# Minibinder substitutions against a Rhizoctonia solani lectin domain

The target is a ricin-type beta-trefoil lectin domain protein from Rhizoctonia solani.

Target sequence: MSFPEGRYRISSVHPENYRLAFYGHWAVQANVSSHVTVEIVNEAGAQKIRFNDHSITPSTSDWFGHENNLDPESRVVQQTPERGLTGQNLLWAITPSGPDVYFIKVWNGDFAWTIPQDPKNPTDILLQPAEGLPNQHWKIVPA

Starting minibinder: SGDREVFQKIDGLLQKVEKGASIEENRKALEETLEAIKNSKVSLQFLKFNVNMTMDFIEEMGLKKDSENYKILMKLVKVLKKDVKKAEAAQ

Modelled complex:
Amino acid sequence: MSFPEGRYRISSVHPENYRLAFYGHWAVQANVSSHVTVEIVNEAGAQKIRFNDHSITPSTSDWFGHENNLDPESRVVQQTPERGLTGQNLLWAITPSGPDVYFIKVWNGDFAWTIPQDPKNPTDILLQPAEGLPNQHWKIVPA
Amino acid sequence: SGDREVFQKIDGLLQKVEKGASIEENRKALEETLEAIKNSKVSLQFLKFNVNMTMDFIEEMGLKKDSENYKILMKLVKVLKKDVKKAEAAQ
């Protein structure tokens, strides 16, 4: 299934309006004026997500990914040379759940981007079993 | 950490621009932000994040290239991009 390729802003639905942040790893945060744009592209029937590239230097380390052997403590991470994420570990399945609202799941598993229900600010983006919970919905809006 | 302090300075400057603070206030906030960046050890990915964030803000606000706020934010972007290149060369 394809997703319209392009630039997007991603934020949480419940709790509302936690936006992408990076503090040594991917997180989300509330009460900020800043936005960051990601690029979403299709690959192998799935999606890849990375920073919107304002750099003049191409980067191989911008991709959002996940480790193997997912459990409830797993989180969305940055691809880095140290992690060496490739293949399916960089692939997501983005499926609609409402107007501009989506689930973002691991492509080869039933784990979804999840904000903790009573999150700290900032907080990690967890990968938890996909159950259609309010905190597994993400607003993805064209930038 | 240094990342959090630097981010708070950058976001604070963006808030001032968004809320229509004076150009003098925004220049002062820029200088404080540049000083925080200079005095902090931050990761390559954090630098890229803030380049992208600031560029996205400039586009979203529709700042004219000849405006003082555009010049203020582009100075920040140029410093961050220089640090990105420096960090990439060190890898």

All structures and outcomes here are computational predictions, not laboratory measurements.

## L14A/F46D/F49L

For target binding, L14A/F46D/F49L is a predicted loss relative to the reference, initially the starting design. In the reference, binder Leu14 touches target Ser34, Phe46 rests on target Phe22, and Phe49 lies against target Ala21, Phe22, Trp26 and Val36. The mutant cannot be placed reliably, perhaps because smaller or charged side chains cover this hydrophobic patch poorly.

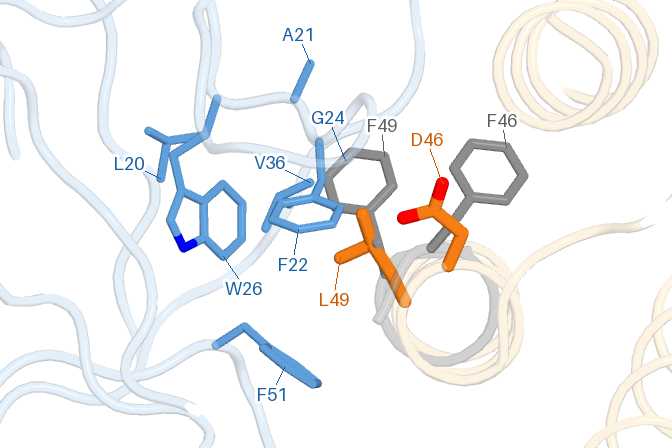
F49L and F46D near target Phe22, Trp26 and Val36, with old side chains gray, new ones orange and target residues blue. Only one of the repeated predictions is pictured each time, with dashes for its possible hydrogen bonds; a bond that most other predictions lack is treated as absent in the text.

## F46M/K48L/F49L

Binding-wise, F46M/K48L/F49L is predicted to be impaired. Both binder rings beside target Phe22 become aliphatic, and leucine cannot keep the salt bridge from binder Lys48 to target Asp62. With the pose uncertain, the new contacts are unknown.

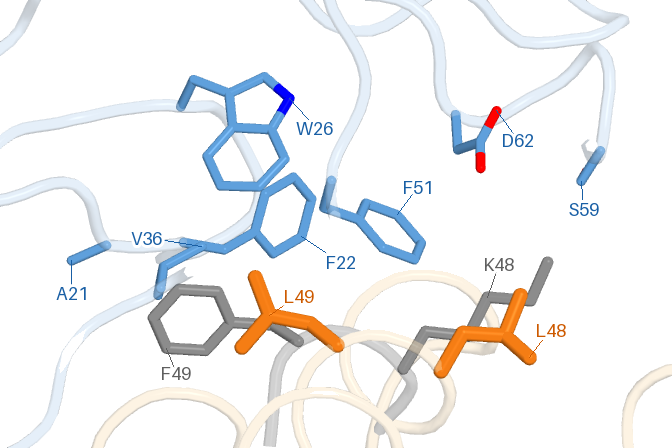
F49L and K48L with target Phe22, Trp26 and Asp62.

## E18V/F46R/D56L

Once E18V/F46R/D56L is in the sequence, predicted affinity is far lower, and no dependable pose emerges. Binder Asp56 normally pairs with target Arg7 and hydrogen-bonds to target Thr37 and His54, which leucine's side chain cannot do. The binder also gives up Glu18's hydrogen bond to target Ser33 and puts a charge at 46, formerly against target Phe22.

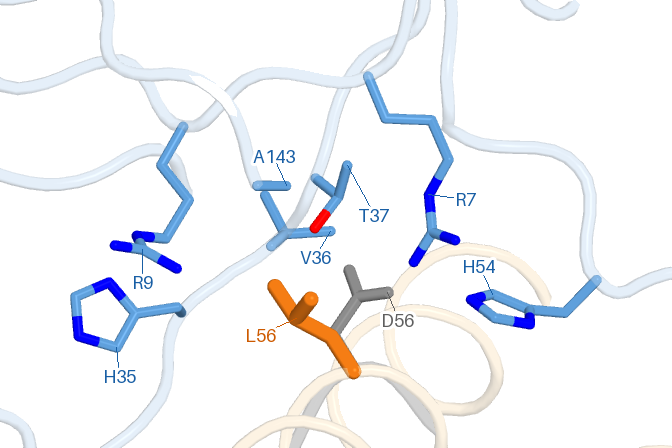
D56L laid onto the earlier design's pose, with target Arg7, Thr37 and His54.

## F7Y/N52Y/E60I

F7Y/N52Y/E60I brings a large predicted loss in binding. In the reference, binder Asn52 hydrogen-bonds to the target backbone at Asn52 and His54, a fit that bulky tyrosine probably cannot copy. Binder Phe7, against target Tyr23, Gln29 and Val32, gains a hydroxyl, and Glu60 loses the charge that pairs with target Arg9. The mutant's placement is unresolved.

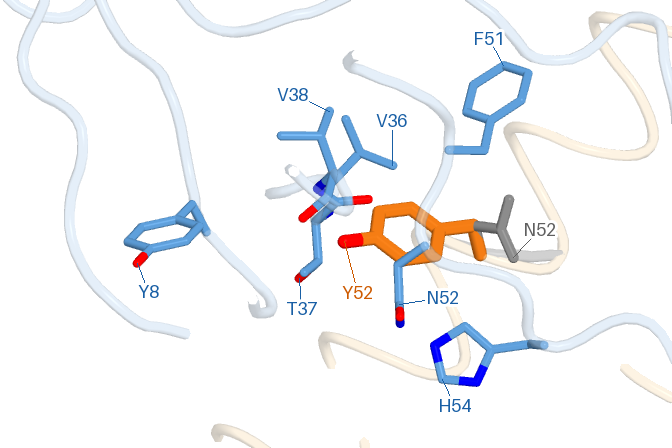
N52Y laid onto the earlier design's pose, with target Phe51, Asn52 and His54.

## F7R/N52Y/E59K

Predicted binding of F7R/N52Y/E59K is severely impaired, with no trustworthy pose. Besides repeating tyrosine at 52, the binder trades its helix 1 ring for a charged chain. Lysine also replaces binder Glu59, a salt-bridge partner of target Arg7, possibly turning attraction into repulsion.

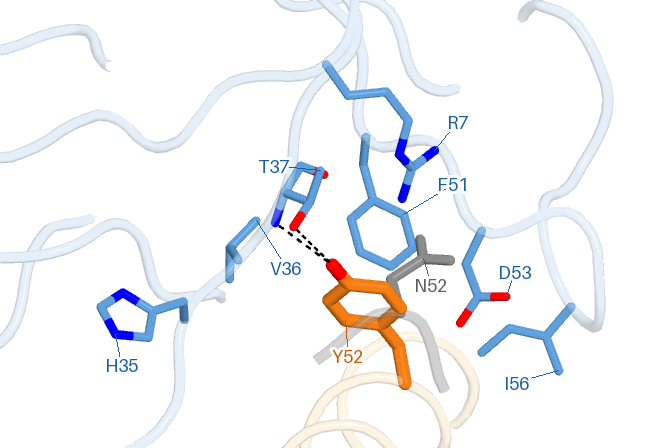
N52Y with target Thr37, Phe51 and Asp53.

## F46W/K48L/K81D

With F46W/K48L/K81D, affinity is expected to be much lower. The binder gains bulk beside target Phe22, again loses its charge pairing with target Asp62, and drops Lys81's hydrogen bond to the backbone of target His54. The model cannot settle on a pose, and no single cause stands out.

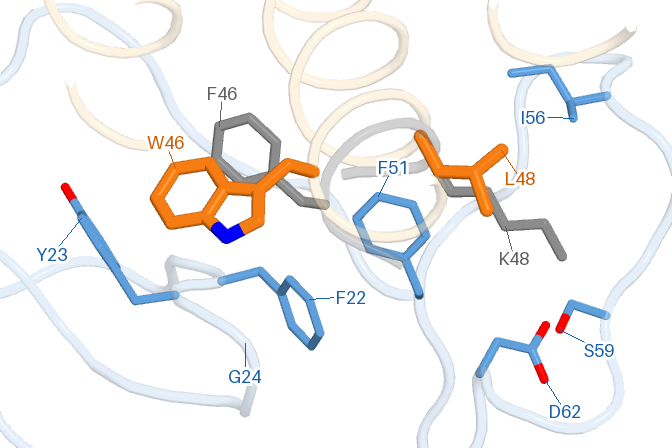
K48L and F46W with target Phe22, Tyr23 and Asp62.

## E18H/N52L/M55T

The predicted result for E18H/N52L/M55T is a large loss, again without reliable placement. Leucine is near asparagine in size but lacks its amide, suggesting that binder position 52 needs hydrogen bonding as well as fit. However, binder Met55, against target His54, and Glu18, bonded to target Ser33, change too.

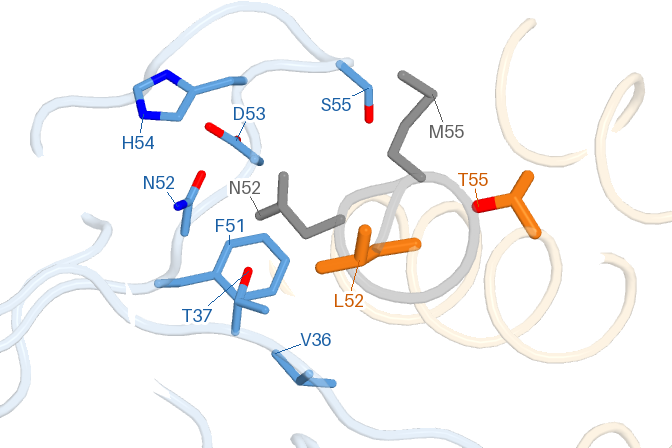
N52L and M55T with target Phe51, Asn52 and His54.

## Q45V/K48N/F49Y

In predicted binding, Q45V/K48N/F49Y is impaired. Valine shortens binder Gln45, which reaches target Phe22 and Gln78, while neutral asparagine cannot form the salt bridge to target Asp62. Tyrosine adds a hydroxyl that may suit the patch around target Trp26 poorly, though the pose is too uncertain to tell.

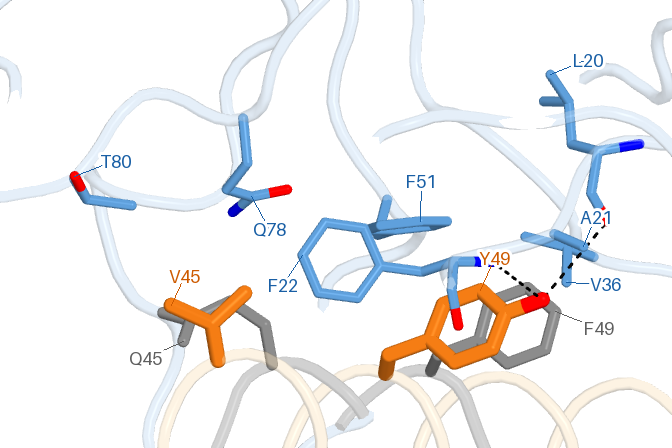
F49Y and Q45V with target Phe22, Val36 and Gln78.

## D3S/F49H/K81F

Once D3S/F49H/K81F is introduced, predicted affinity is about unchanged. Binder His49 keeps target Phe22 and Val36, exchanging Ala21 and Trp26 for Phe51. Binder Ser3 meets target Tyr23, which Asp3 only grazes, and Phe81 trades a backbone hydrogen bond for contact with target Ile56 and Thr57. Binder Asp56 loses part of its hold on target Thr37. Gains and losses may cancel, and the starting design remains the reference.

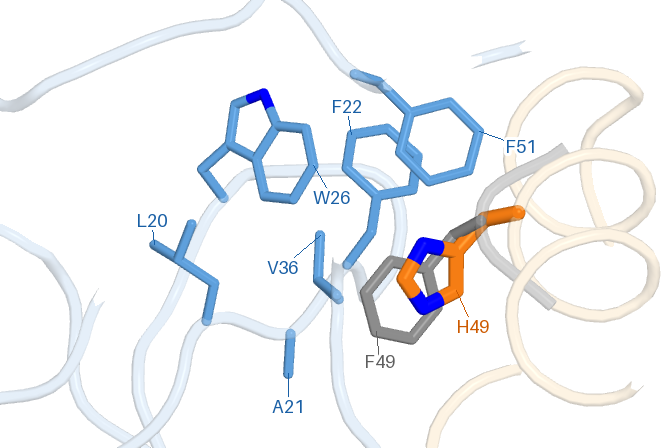
F49H with target Phe22, Trp26, Val36 and Phe51.

## R4M/V17I/F46V

R4M/V17I/F46V gives a predicted gain in binding and becomes the reference. Binder Met4 stays on target Tyr23 but lacks arginine's contacts with target Asn121 and Pro122. Binder Val46 still touches target Phe22, so a ring is not required there, and position 17 has no lasting target contact before or after. Binder Phe7 now also reaches target Ala21, but the contacts do not clearly explain the gain.

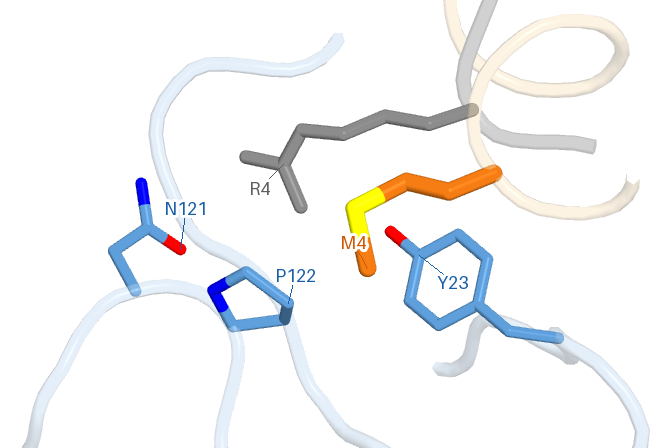
R4M with target Tyr23, Asn121 and Pro122.

## D11Y/N52R/K81H

Binding-wise, D11Y/N52R/K81H is predicted to be badly impaired. Binder Asp11 hydrogen-bonds to the target backbone at Ser33 and Ser34, and binder Asn52 does likewise at target Asn52 and His54. Much larger side chains probably disrupt these close approaches, although no credible pose shows how. Binder Lys81 only brushes target Ser55 in this reference.

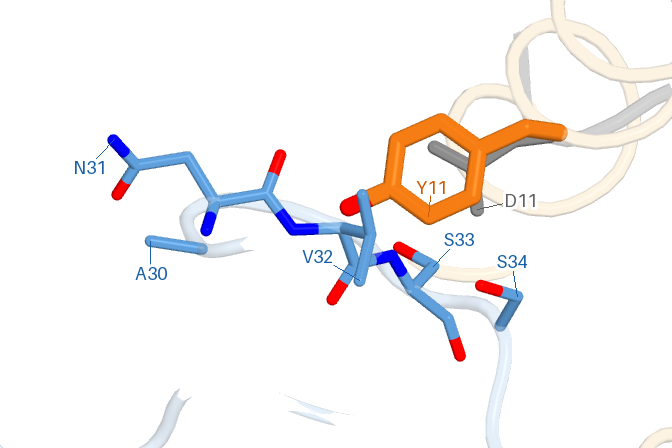
D11Y laid onto the earlier design's pose, with target Val32, Ser33 and Ser34.

## M4Q/D11T/E88R

With M4Q/D11T/E88R in the sequence, predicted affinity is far lower. Binder Thr11 keeps target Val32 but loses aspartate's backbone hydrogen bonds, and binder Gln15 releases the backbone of target Asn31. Binder Gln4 still touches target Tyr23, and Arg88 only skims target Thr57. Lost hydrogen bonding to the loop is the likeliest explanation.

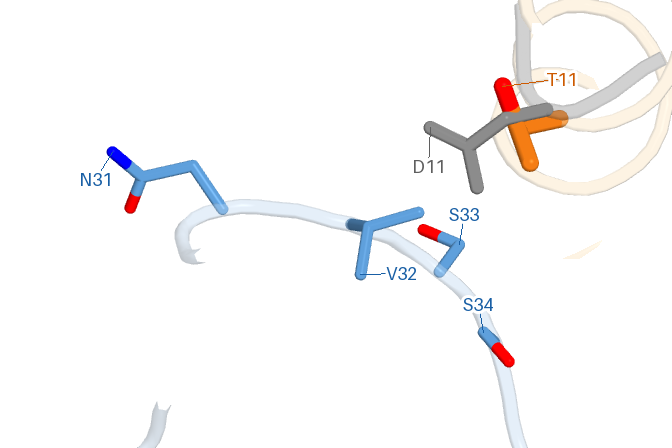
D11T with target Asn31, Val32, Ser33 and Ser34.

## D11N/A87L/E88I

For D11N/A87L/E88I, the predicted result is a gain, and this mutant becomes the reference. Binder Asn11 keeps target Val32 and hydrogen-bonds to the backbone of target Asn31 and Ser33; unlike aspartate, its amide can both donate and accept. Binder Ile88 gains contact with target Thr57, while position 87 stays off the interface. Binder Gln8 also gains a hydrogen bond to target Gln29. No substitution can be credited alone.

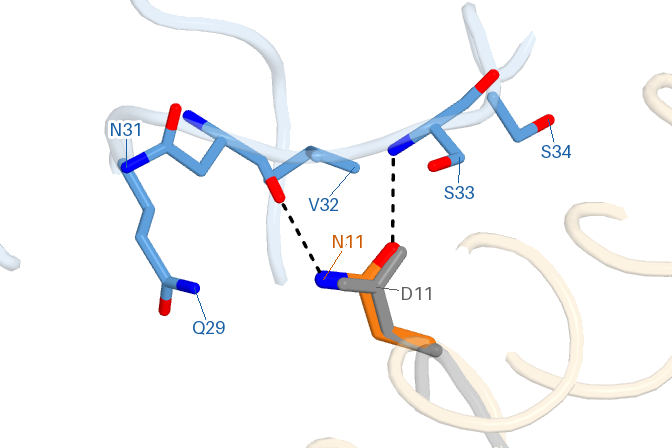
D11N with target Gln29, Asn31, Val32 and Ser33.

## Q15N/Q45E/M53V

Modelled binding of Q15N/Q45E/M53V is impaired. Binder position 15 switches its hydrogen bond from target Asn31's backbone to Ser33, and Glu45 keeps target Phe22 but loses Gln78. Binder Val53 touches target Ser34, without Met53's backbone hydrogen bond to it or its reach to target Val36. These losses apparently outweigh a salt bridge gained between binder Glu60 and target Arg9.

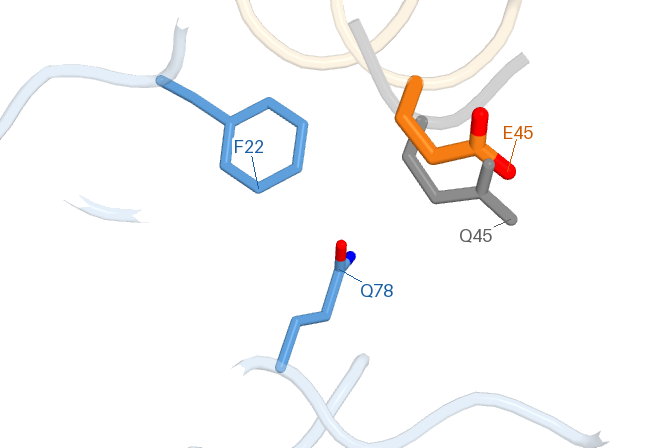
Q45E with target Phe22 and Gln78.

## S40A/V42G/T54I

Once S40A/V42G/T54I is in the sequence, predicted affinity is higher, making this the reference. These binder positions, in helix 2, the following loop and helix 3, have no persistent target contact before or after. Some contacts elsewhere even disappear, so the interface does not explain the gain. Alanine's helix preference, glycine's flexibility or isoleucine's packing might help the binder's own fold.

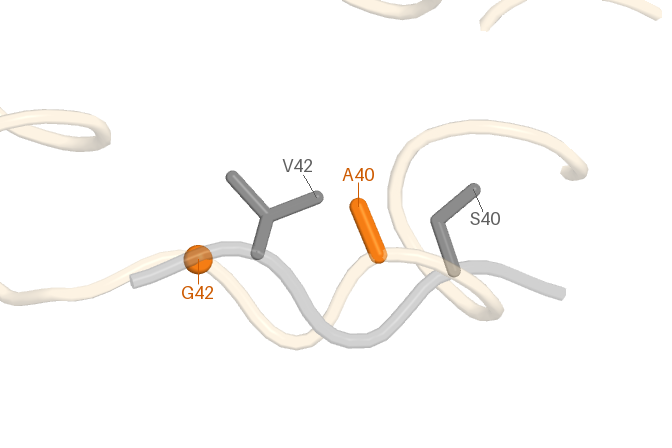
S40A and V42G, with no target residue close enough to be drawn.

## M4R/Q8F/D56N

M4R/Q8F/D56N produces a large predicted loss in binding. Binder Asn56 hydrogen-bonds only to the backbone of target His35, abandoning aspartate's salt bridge to target Arg7 and bonds to Thr37 and His54. Binder Phe8 touches target Gln29 without the former hydrogen bond, while Arg4 regains target Pro122. Together with the mutant carrying D56L, this suggests that position 56 needs its negative charge.

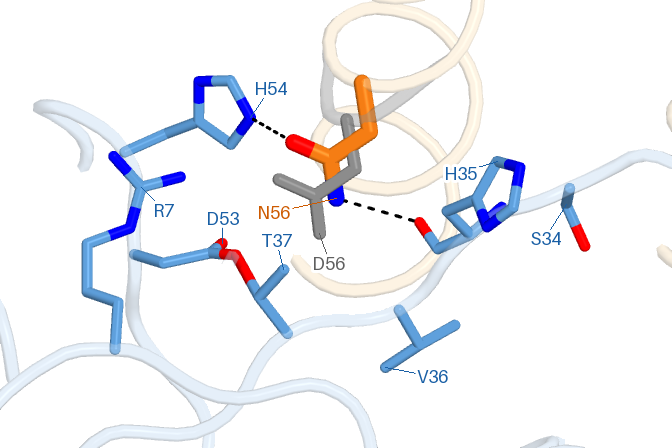
D56N with target Arg7, His35, Thr37 and His54.

## F7Y/N11D/V46M

Binding-wise, F7Y/N11D/V46M is expected to be strongly impaired. Binder Tyr7 keeps target Tyr23 and hydrogen-bonds to Gln29, but leaves Ala21 and Val32. Binder Asp11 lacks the bond to target Asn31's backbone, and binder Gln8 and Gln15 lose their hydrogen bonds too. Binder Met46 still touches target Phe22. Since aspartate at 11 serves in earlier references, the hydroxyl at 7 may be what unsettles helix 1.

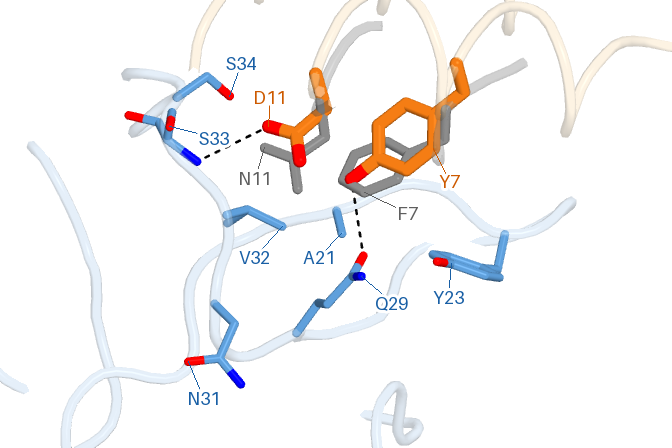
F7Y and N11D with target Tyr23, Gln29, Asn31 and Val32.

## The resulting design

The best design carries R4M/D11N/V17I/S40A/V42G/F46V/T54I/A87L/E88I. It is predicted to bind far better than the starting design, and its interface is modelled with confidence.

Final sequence: SGDMEVFQKINGLLQKIEKGASIEENRKALEETLEAIKNAKGSLQVLKFNVNMIMDFIEEMGLKKDSENYKILMKLVKVLKKDVKKLIAAQ

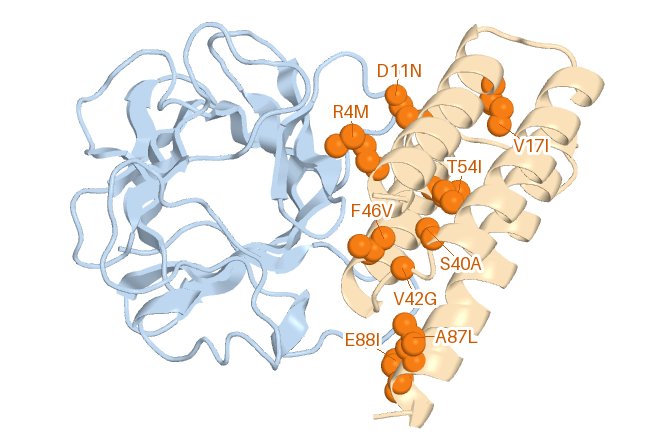
The whole final complex, with the target pale blue, the binder pale orange and side chains that differ from the start as orange spheres.

## What the predictions favor

Every mutant combines substitutions, so preferences at individual positions are inferences.

On binder helix 1, the predictions favor phenylalanine at 7, against target Ala21, Tyr23, Gln29 and Val32. Position 11 suits a short side chain that hydrogen-bonds to the target loop at Asn31 to Ser34, with asparagine apparently preferable to aspartate. Binder Gln8, Gln15 and Glu18 add hydrogen bonds nearby.

On binder helix 3, they favor Asn52 for the target backbone around His54, Asp56 and Glu59 for target Arg7, and Lys48 for target Asp53 and Asp62. Binder Phe49 covers the patch around target Phe22 and Trp26, with Gln45 and a compact Val46 alongside; histidine at 49 is tolerated in one combination. Helix 4 appears more flexible in its needs, and substitutions away from the interface can help.

The predictions argue against tyrosine or arginine at binder position 7, tyrosine or threonine at 11, and leucine or tyrosine at 49. They also disfavor removing the charge at 48 or 56, or replacing the amide at 52 with a larger or nonpolar side chain.